Interviewer: A phenylalanine sits at the very end of our target, a MIP18 family-like domain-containing protein from unclassified Candidatus Peregrinibacteria.

Its sequence is: MARKHAKKQGSAKYWKELNKVVDPELNIGIVDLGLIYSIKIKDKNAVVTMTLTSPTCPMANLIIEQIENRMRTFTNLKNVQIEVVWDPPWDKSMINPEIREIMFGF

The starting nanobody, numbered sequentially along its chain, is: QVQLVESGGGLVQAGGSLRLSCAASGSISSISAMGWYRQAPGKERELVAAINRSGSYTYYADSVKGRFTISRDNAKNTVYLQMNSLKPEDTAVYYCAARDGLRKKSYWGQGTQVTVSS

Co-folded model of the target and the binder:
């Protein structure tokens, strides 16, 4: 399972930049939301494996475009490929716990 | 046990400002988030603003975005709600709330009245 991704010291920059992309409906960074399963980088080319909160997410294309633009603009990556997967399916337990405590009420 | 003490409520003219404070004390090491709820007469209690422990994430209700700002001072274990451009619709009892993520418990202050006159 890619849910508990291994973060190497050198990869923290890419994860920080990804988390600046915000889900426009939830107003949460997509890493904090648990949407990013993995980032694989070879020779300045990246494959980002991710999911969405539902298969019918109306903002999917906007989110994908923002990822591509941000990663190319603010990292040294030349090409960014987005692979959307549905297994494992996203659920709210994947949200950063401190944010989840706010979202679902005190 | 966690104790929450609100202050800073009162009567203010529309367009004015107030700053609410909530000081937390007691067994606070596992408090993961703090925030402000409000309840007007005849309405359900609503979350107005919240902030996580690190201050990295804030939430605002749509009705208060751009007018209210939540912040925290971890040295004093205090959260603040700066309320600007107040409207009569903001009239309510404001409650400080804290969530203990470890114990899965929530704590509430006694509430402070905010009244906005037109």
């Amino acid at each position: 399972m890619a849910r508990k991704h291994a973060k190497k010291q050198g990869s923290a920059k890419y994860w920080k930049e990804l988390n600046k992309v915000v889900d426009p409906e939830l107003n949460i960074g997509i890493v904090d939301l648990g949407l990013i399963y993995s980032i694989k980088i070879k020779d300045k080319n990246a494959v980002v494996t991710m999911t969405l909160t539902s298969p019918t997410c109306p903002m999917a294309n906007l989110i994908i475009e923002q990822i591509e633009n941000r990663m190319r603009t603010f990292t040294n990556l030349k090409n960014v490929q987005i692979e959307v997967v549905w297994d494992p399916p996203w659920d709210k337990s994947m949200i950063n716990p401190e944010i989840r405590e706010i979202m679902f009420g005190f | 046990q966690v104790q929450l003490v609100e202050s800073g409520g009162g009567l203010v003219q529309a367009g004015g400002s107030l700053r609410l404070s909530c000081a937390a004390s007691g067994s606070i090491s596992s408090i993961s988030a703090m925030g402000w709820y409000r309840q007007a007469p005849g309405k359900e209690r609503e979350l107005v603003a919240a902030i996580n422990r690190s201050g990295s994430y804030t939430y605002y209700a749509d009705s208060v975005k751009g007018r209210f700002t939540i912040s925290r001072d971890n040295a004093k274990n205090t959260v603040y709600l700066q309320m600007n451009s107040l409207k009569p619709e903001d009239t309510a009892v404001y409650y400080c709330a804290a969530r203990d993520g470890l114990r899965k418990k929530s704590y509430w202050g006694q509430g402070t009245q905010v009244t906005v006159s037109s």

How should we read the results?

Designer: Every structure and outcome comes from a model, so the effects are plausible but unverified. Each design modifies the best so far, called the reference, and is compared with it.

Interviewer: Take Ser54 to Leu with Tyr57 to Pro, in the binder's CDR2.

Designer: The starting nanobody has no reliable placement, so neither residue has known contacts. The pair comes out behind in the prediction. The placement remains uncertain, leaving no structural explanation.

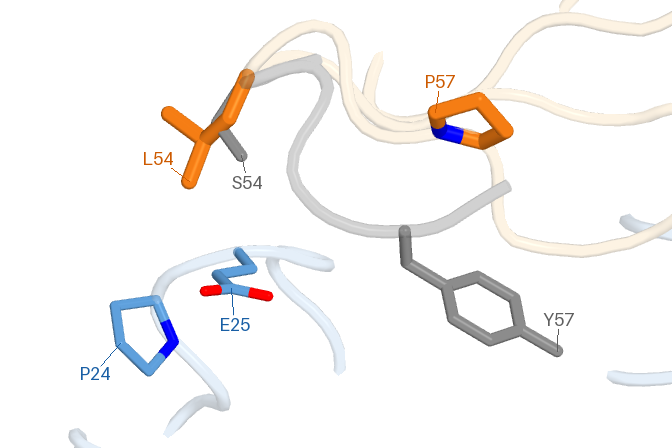
Ser54 to Leu and Tyr57 to Pro near target Pro24 and Glu25, with old side chains gray, new ones orange and target residues blue. In every panel, a dashed line is a polar contact in that particular model; the text counts only contacts that most of the models share.

Interviewer: What about Ser106 to Thr, in CDR3?

Designer: The serine's contacts are likewise unknown. Predicted binding is improved, and this becomes the reference. The complex now settles, with binder Thr106 against the target's terminal Phe106. The added methyl group probably gives that ring some nonpolar surface to rest on.

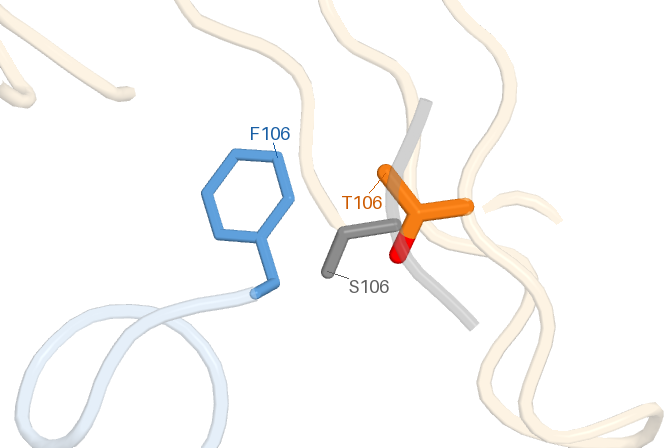
Ser106 to Thr beside target Phe106.

Interviewer: And Gly35 to Glu, in CDR1?

Designer: The glycine just grazes target Phe106. Computed binding goes down sharply, and the model cannot place the binder reliably. A charged side chain probably crowds the space that the ring occupies.

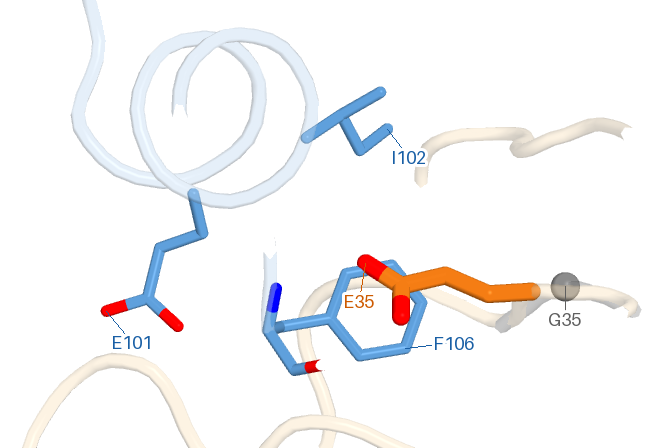
Gly35 to Glu with target Glu101, Ile102 and Phe106.

Interviewer: How about Tyr57 to Leu with Ala98 to Glu, in CDR3?

Designer: Binder Tyr57 lies against target Ile28, Ile99 and Ile102, while binder Ala98 brushes target Phe106. Together the changes are predicted to be severely damaging. No dependable arrangement remains. Losing a broad aromatic surface or adding charge near the phenylalanine could each be responsible.

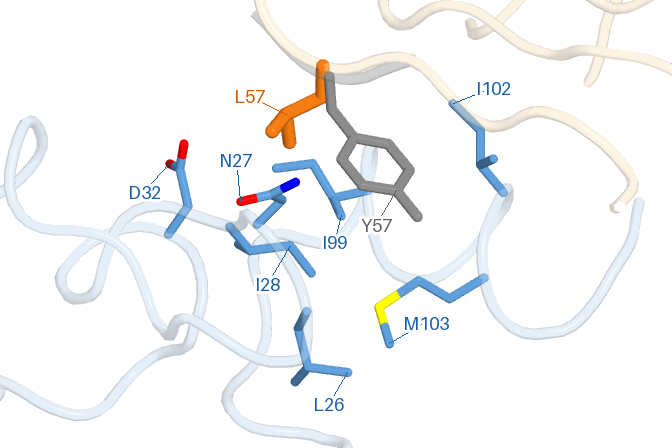
Tyr57 to Leu near target Ile28, Ile99 and Ile102.

Interviewer: What happens with Ala33 to Ile, in CDR1?

Designer: The alanine touches target Ile102 and Phe106. This design comes out ahead in the prediction and becomes the reference. Isoleucine keeps both contacts and reaches target Glu98 and Glu101, apparently filling spare room along the helix. Binder Leu47 also now meets target Phe106, and binder Asn52 packs against target Glu98.

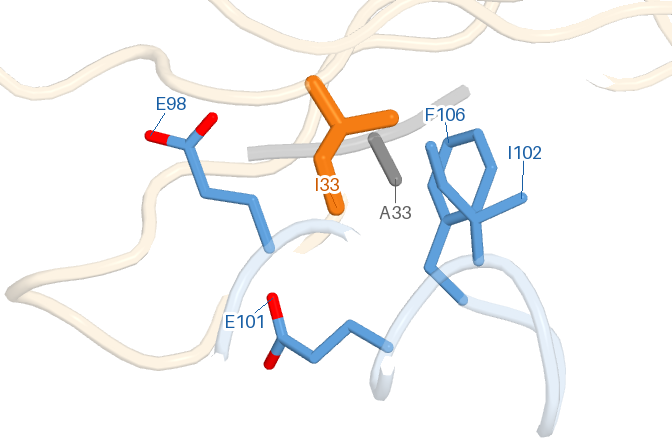
Ala33 to Ile with target Glu98, Glu101, Ile102 and Phe106.

Interviewer: And Tyr57 to Arg?

Designer: The tyrosine still covers those three target isoleucines. Predicted binding is greatly reduced, and the placement becomes uncertain. This change stands alone, suggesting that the greasy patch prefers an aromatic ring to a flexible, charged chain.

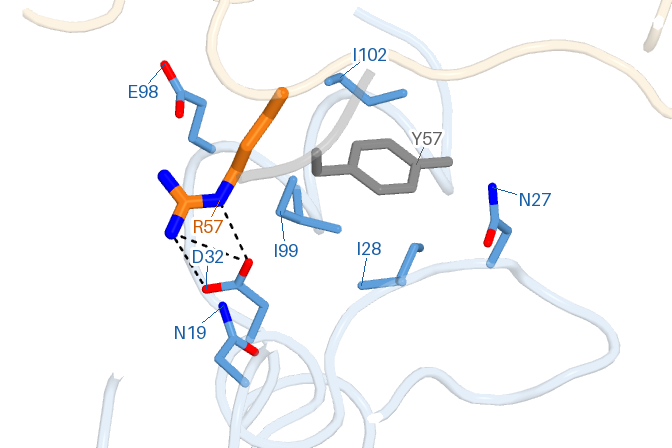
Tyr57 to Arg near target Ile28, Asp32, Ile99 and Ile102.

Interviewer: What does Ile33 to Tyr do?

Designer: The isoleucine contacts target Glu98, Glu101, Ile102 and Phe106. Tyrosine falls far behind in the prediction, with no settled complex. The gap that accommodates isoleucine is probably too small for a long, rigid ring.

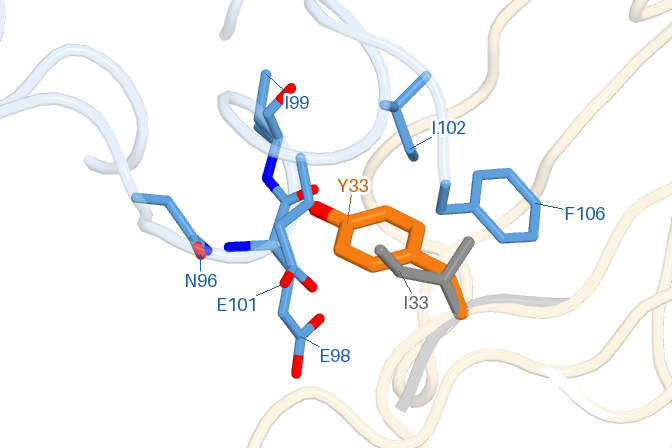
Ile33 to Tyr among target Glu98, Glu101, Ile102 and Phe106.

Interviewer: How does Ala50 to Tyr fare, in CDR2?

Designer: Ala50 nestles against target Ile102 and Phe106. Computed binding drops steeply, and the binder has no clear position. With a methyl group already reaching the target, a ring may hold the two surfaces apart.

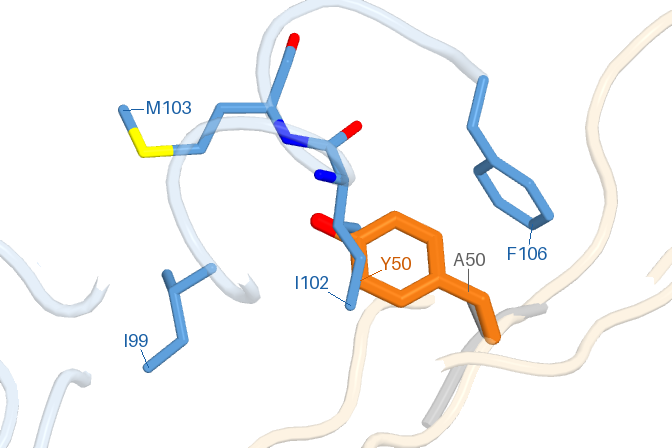
Ala50 to Tyr near target Ile102, Met103 and Phe106.

Interviewer: And Arg53 to Asn, in the same loop?

Designer: Arg53 makes a salt bridge and a backbone hydrogen bond with target Glu98. The change is predicted to be damaging. Asparagine holds no lasting contact, and binder Ile33 loses touch with target Glu101. Being short and neutral, asparagine presumably cannot replace the charge pairing.

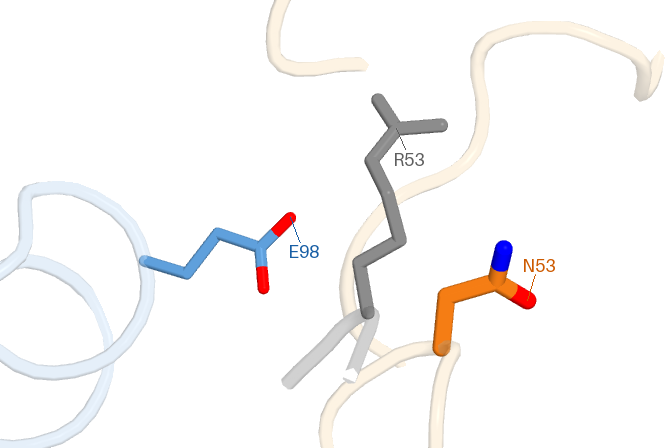
Arg53 to Asn beside target Glu98.

Interviewer: Consider Asn52 to Lys with Ala97 to Arg.

Designer: Asn52, in CDR2, touches and hydrogen-bonds to target Glu98. Ala97, at the base of CDR3, meets target Phe106. Predicted binding is much reduced, and no trustworthy pose emerges. Either long side chain might crowd the interface despite the acidic residues nearby, but their effects cannot be separated.

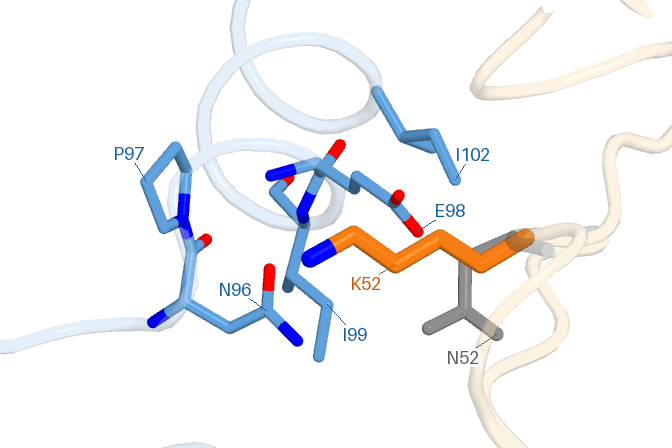
Asn52 to Lys near target Asn96, Glu98 and Ile99.

Interviewer: What about Ala50 to Arg?

Designer: Again, the alanine sits against target Ile102 and Phe106. Arginine is predicted to be highly damaging, leaving the complex unresolved. It probably shares tyrosine's problem of size, and it brings charge into a nonpolar spot.

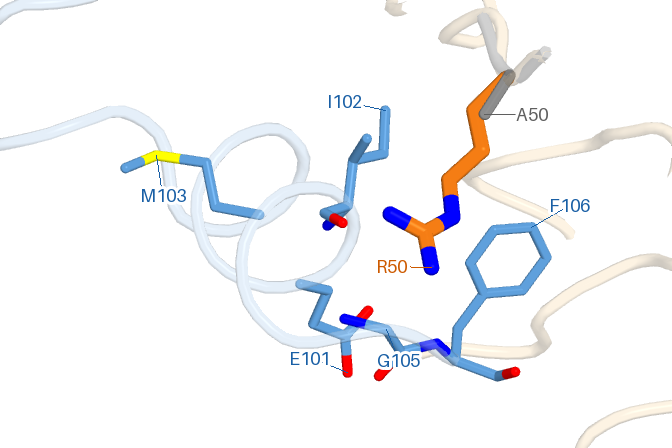
Ala50 to Arg near target Glu101, Ile102 and Phe106.

Interviewer: And Arg99 to Leu, in CDR3?

Designer: Binder Arg99 lies against target Glu101 and Phe106 and forms a salt bridge with the glutamate. Computed binding goes down a long way, and the placement is lost. Arginine seems to do two jobs, covering the ring and pairing with the acid, whereas leucine offers only nonpolar surface.

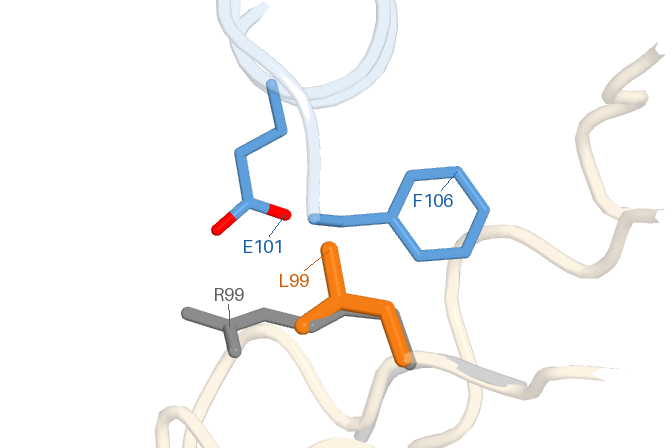
Arg99 to Leu beside target Glu101 and Phe106.

Interviewer: Take Ile33 to Ala with Leu102 to Ser, in CDR3.

Designer: Ile33 has its four target neighbours, while binder Leu102 has no consistent contact. The design comes out behind in the prediction. Ala33 reaches only target Ile102, and binder Ser102 stays clear. Binder Leu47 leaves target Phe106, and hydrogen bonds from binder Asn52 and Ser56 to target Glu98 and Asp32, respectively, disappear. Lost packing at 33 is the likelier cause, given the earlier comparison there.

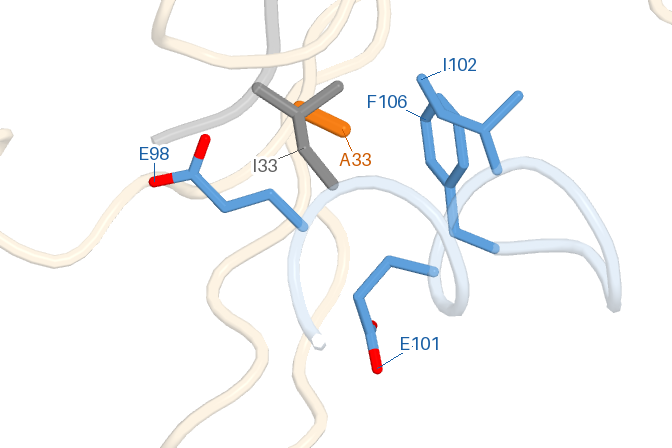
Ile33 to Ala with target Glu98, Glu101, Ile102 and Phe106.

Interviewer: How about Ala50 to Ile?

Designer: This replaces the methyl group touching target Ile102 and Phe106. Predicted binding is strongly reduced, with no reliable placement. Since a nonpolar replacement fares as poorly as tyrosine and arginine, limited space is the simplest explanation.

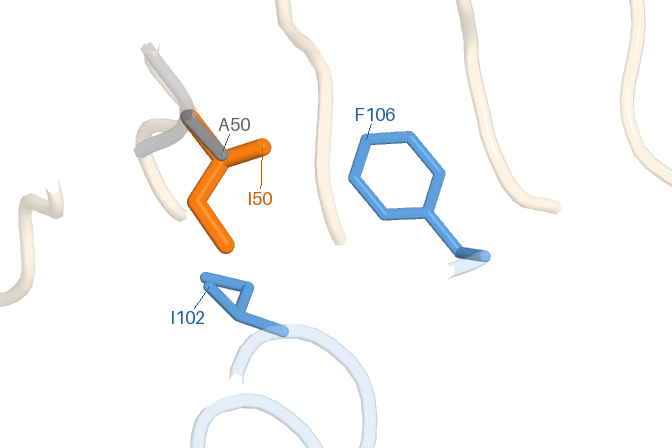
Ala50 to Ile beside target Ile102 and Phe106.

Interviewer: And Ile51 to Phe, in CDR2, with Leu102 to Ser?

Designer: Ile51 only skims target Ile102, and binder Leu102 makes no regular contact. The pair is predicted to be advantageous and becomes the reference. Phe51 also only skims, and Ser102 remains out of contact. Binder Ile33 even loses target Glu101, and binder Arg53 its backbone hydrogen bond to target Glu98. The contacts don't explain the gain, and neither change can take sole credit.

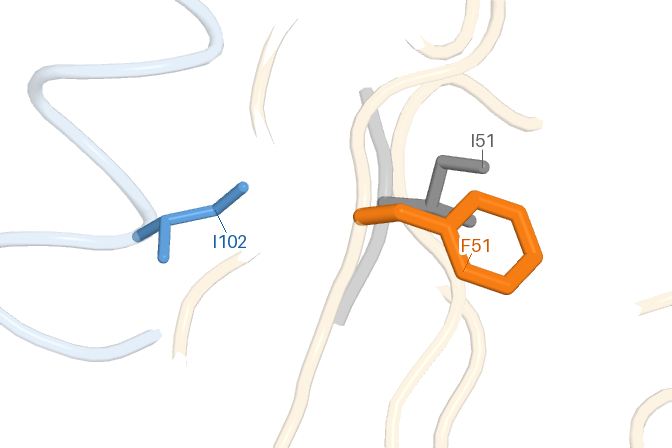
Ile51 to Phe near target Ile102.

Interviewer: What about Ser29 to Phe, in CDR1, with Asn52 to Ile?

Designer: Ser29 has no persistent contact, while Asn52 touches and hydrogen-bonds to target Glu98. Computed binding goes up, so both changes enter the reference. Phe29 makes no lasting contact either. Ile52 gives up the hydrogen bond but packs against target Glu98 and Ile99. That wider nonpolar contact may help, though this pair doesn't isolate it.

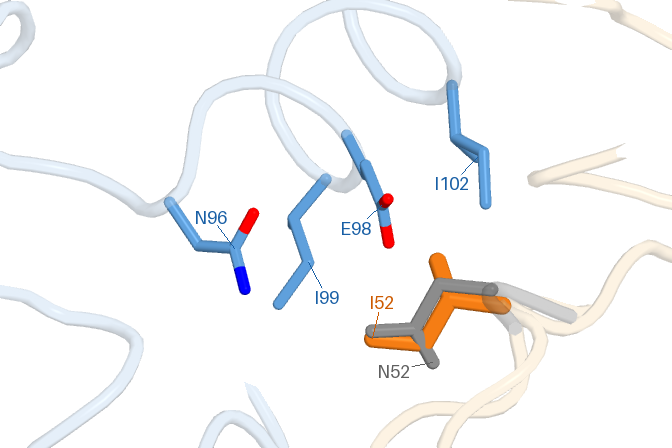
Asn52 to Ile near target Asn96, Glu98, Ile99 and Ile102.

Interviewer: And Ile52 to Val?

Designer: The isoleucine spans target Glu98 and Ile99. Valine comes out behind in the prediction. One carbon smaller, it keeps Glu98 but misses Ile99, suggesting that reach matters here.

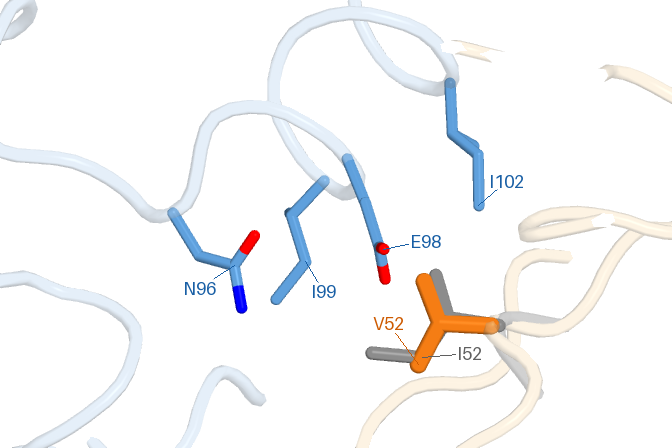
Ile52 to Val near target Glu98 and Ile99.

Interviewer: What of Ile52 to Asn with Arg99 to Leu?

Designer: Ile52 touches target Glu98 and Ile99, and binder Arg99 holds target Glu101 and Phe106. The combination is predicted to be very damaging, and the pose becomes uncertain. Earlier references docked with Asn52, whereas Leu99 alone disrupted the placement, so losing the arginine is probably the main cause.

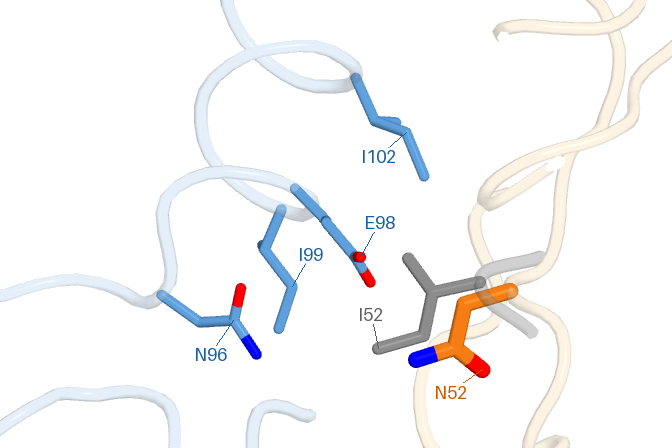
Ile52 to Asn near target Glu98, Ile99 and Ile102.

Interviewer: Which design is best overall?

Designer: The one carrying Ser29 to Phe, Ala33 to Ile, Ile51 to Phe, Asn52 to Ile, Leu102 to Ser and Ser106 to Thr. It comes out far ahead of the start in the prediction, with a confidently modelled interface.

Its sequence is: QVQLVESGGGLVQAGGSLRLSCAASGSIFSISIMGWYRQAPGKERELVAAFIRSGSYTYYADSVKGRFTISRDNAKNTVYLQMNSLKPEDTAVYYCAARDGSRKKTYWGQGTQVTVSS

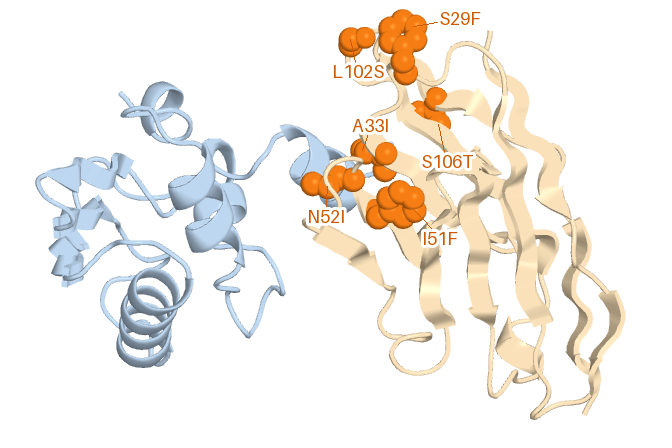
The whole final complex, with the target pale blue, the binder pale orange and side chains that differ from the start as orange spheres.

Interviewer: So what does this target want from a binder?

Designer: The predictions favor a snug enclosure for target Phe106, built from binder Ile33, Ala97, Arg99 and Thr106 and the framework residues Leu47 and Tyr37. Tyr37 also hydrogen-bonds to the phenylalanine's backbone. Along the target's isoleucine patch, they favor isoleucine at binder positions 33 and 52, alanine at 50 and an aromatic Tyr57, with Tyr59 also covering target Ile102.

Polar partners complete the modelled site: binder Arg99 for target Glu101, Ser56 for target Asp32, and arginine at 53 near target Glu98. The predictions argue against removing those arginines, enlarging Ala50, placing tyrosine at 33, shortening Ile52, or introducing charge at 35 or 57.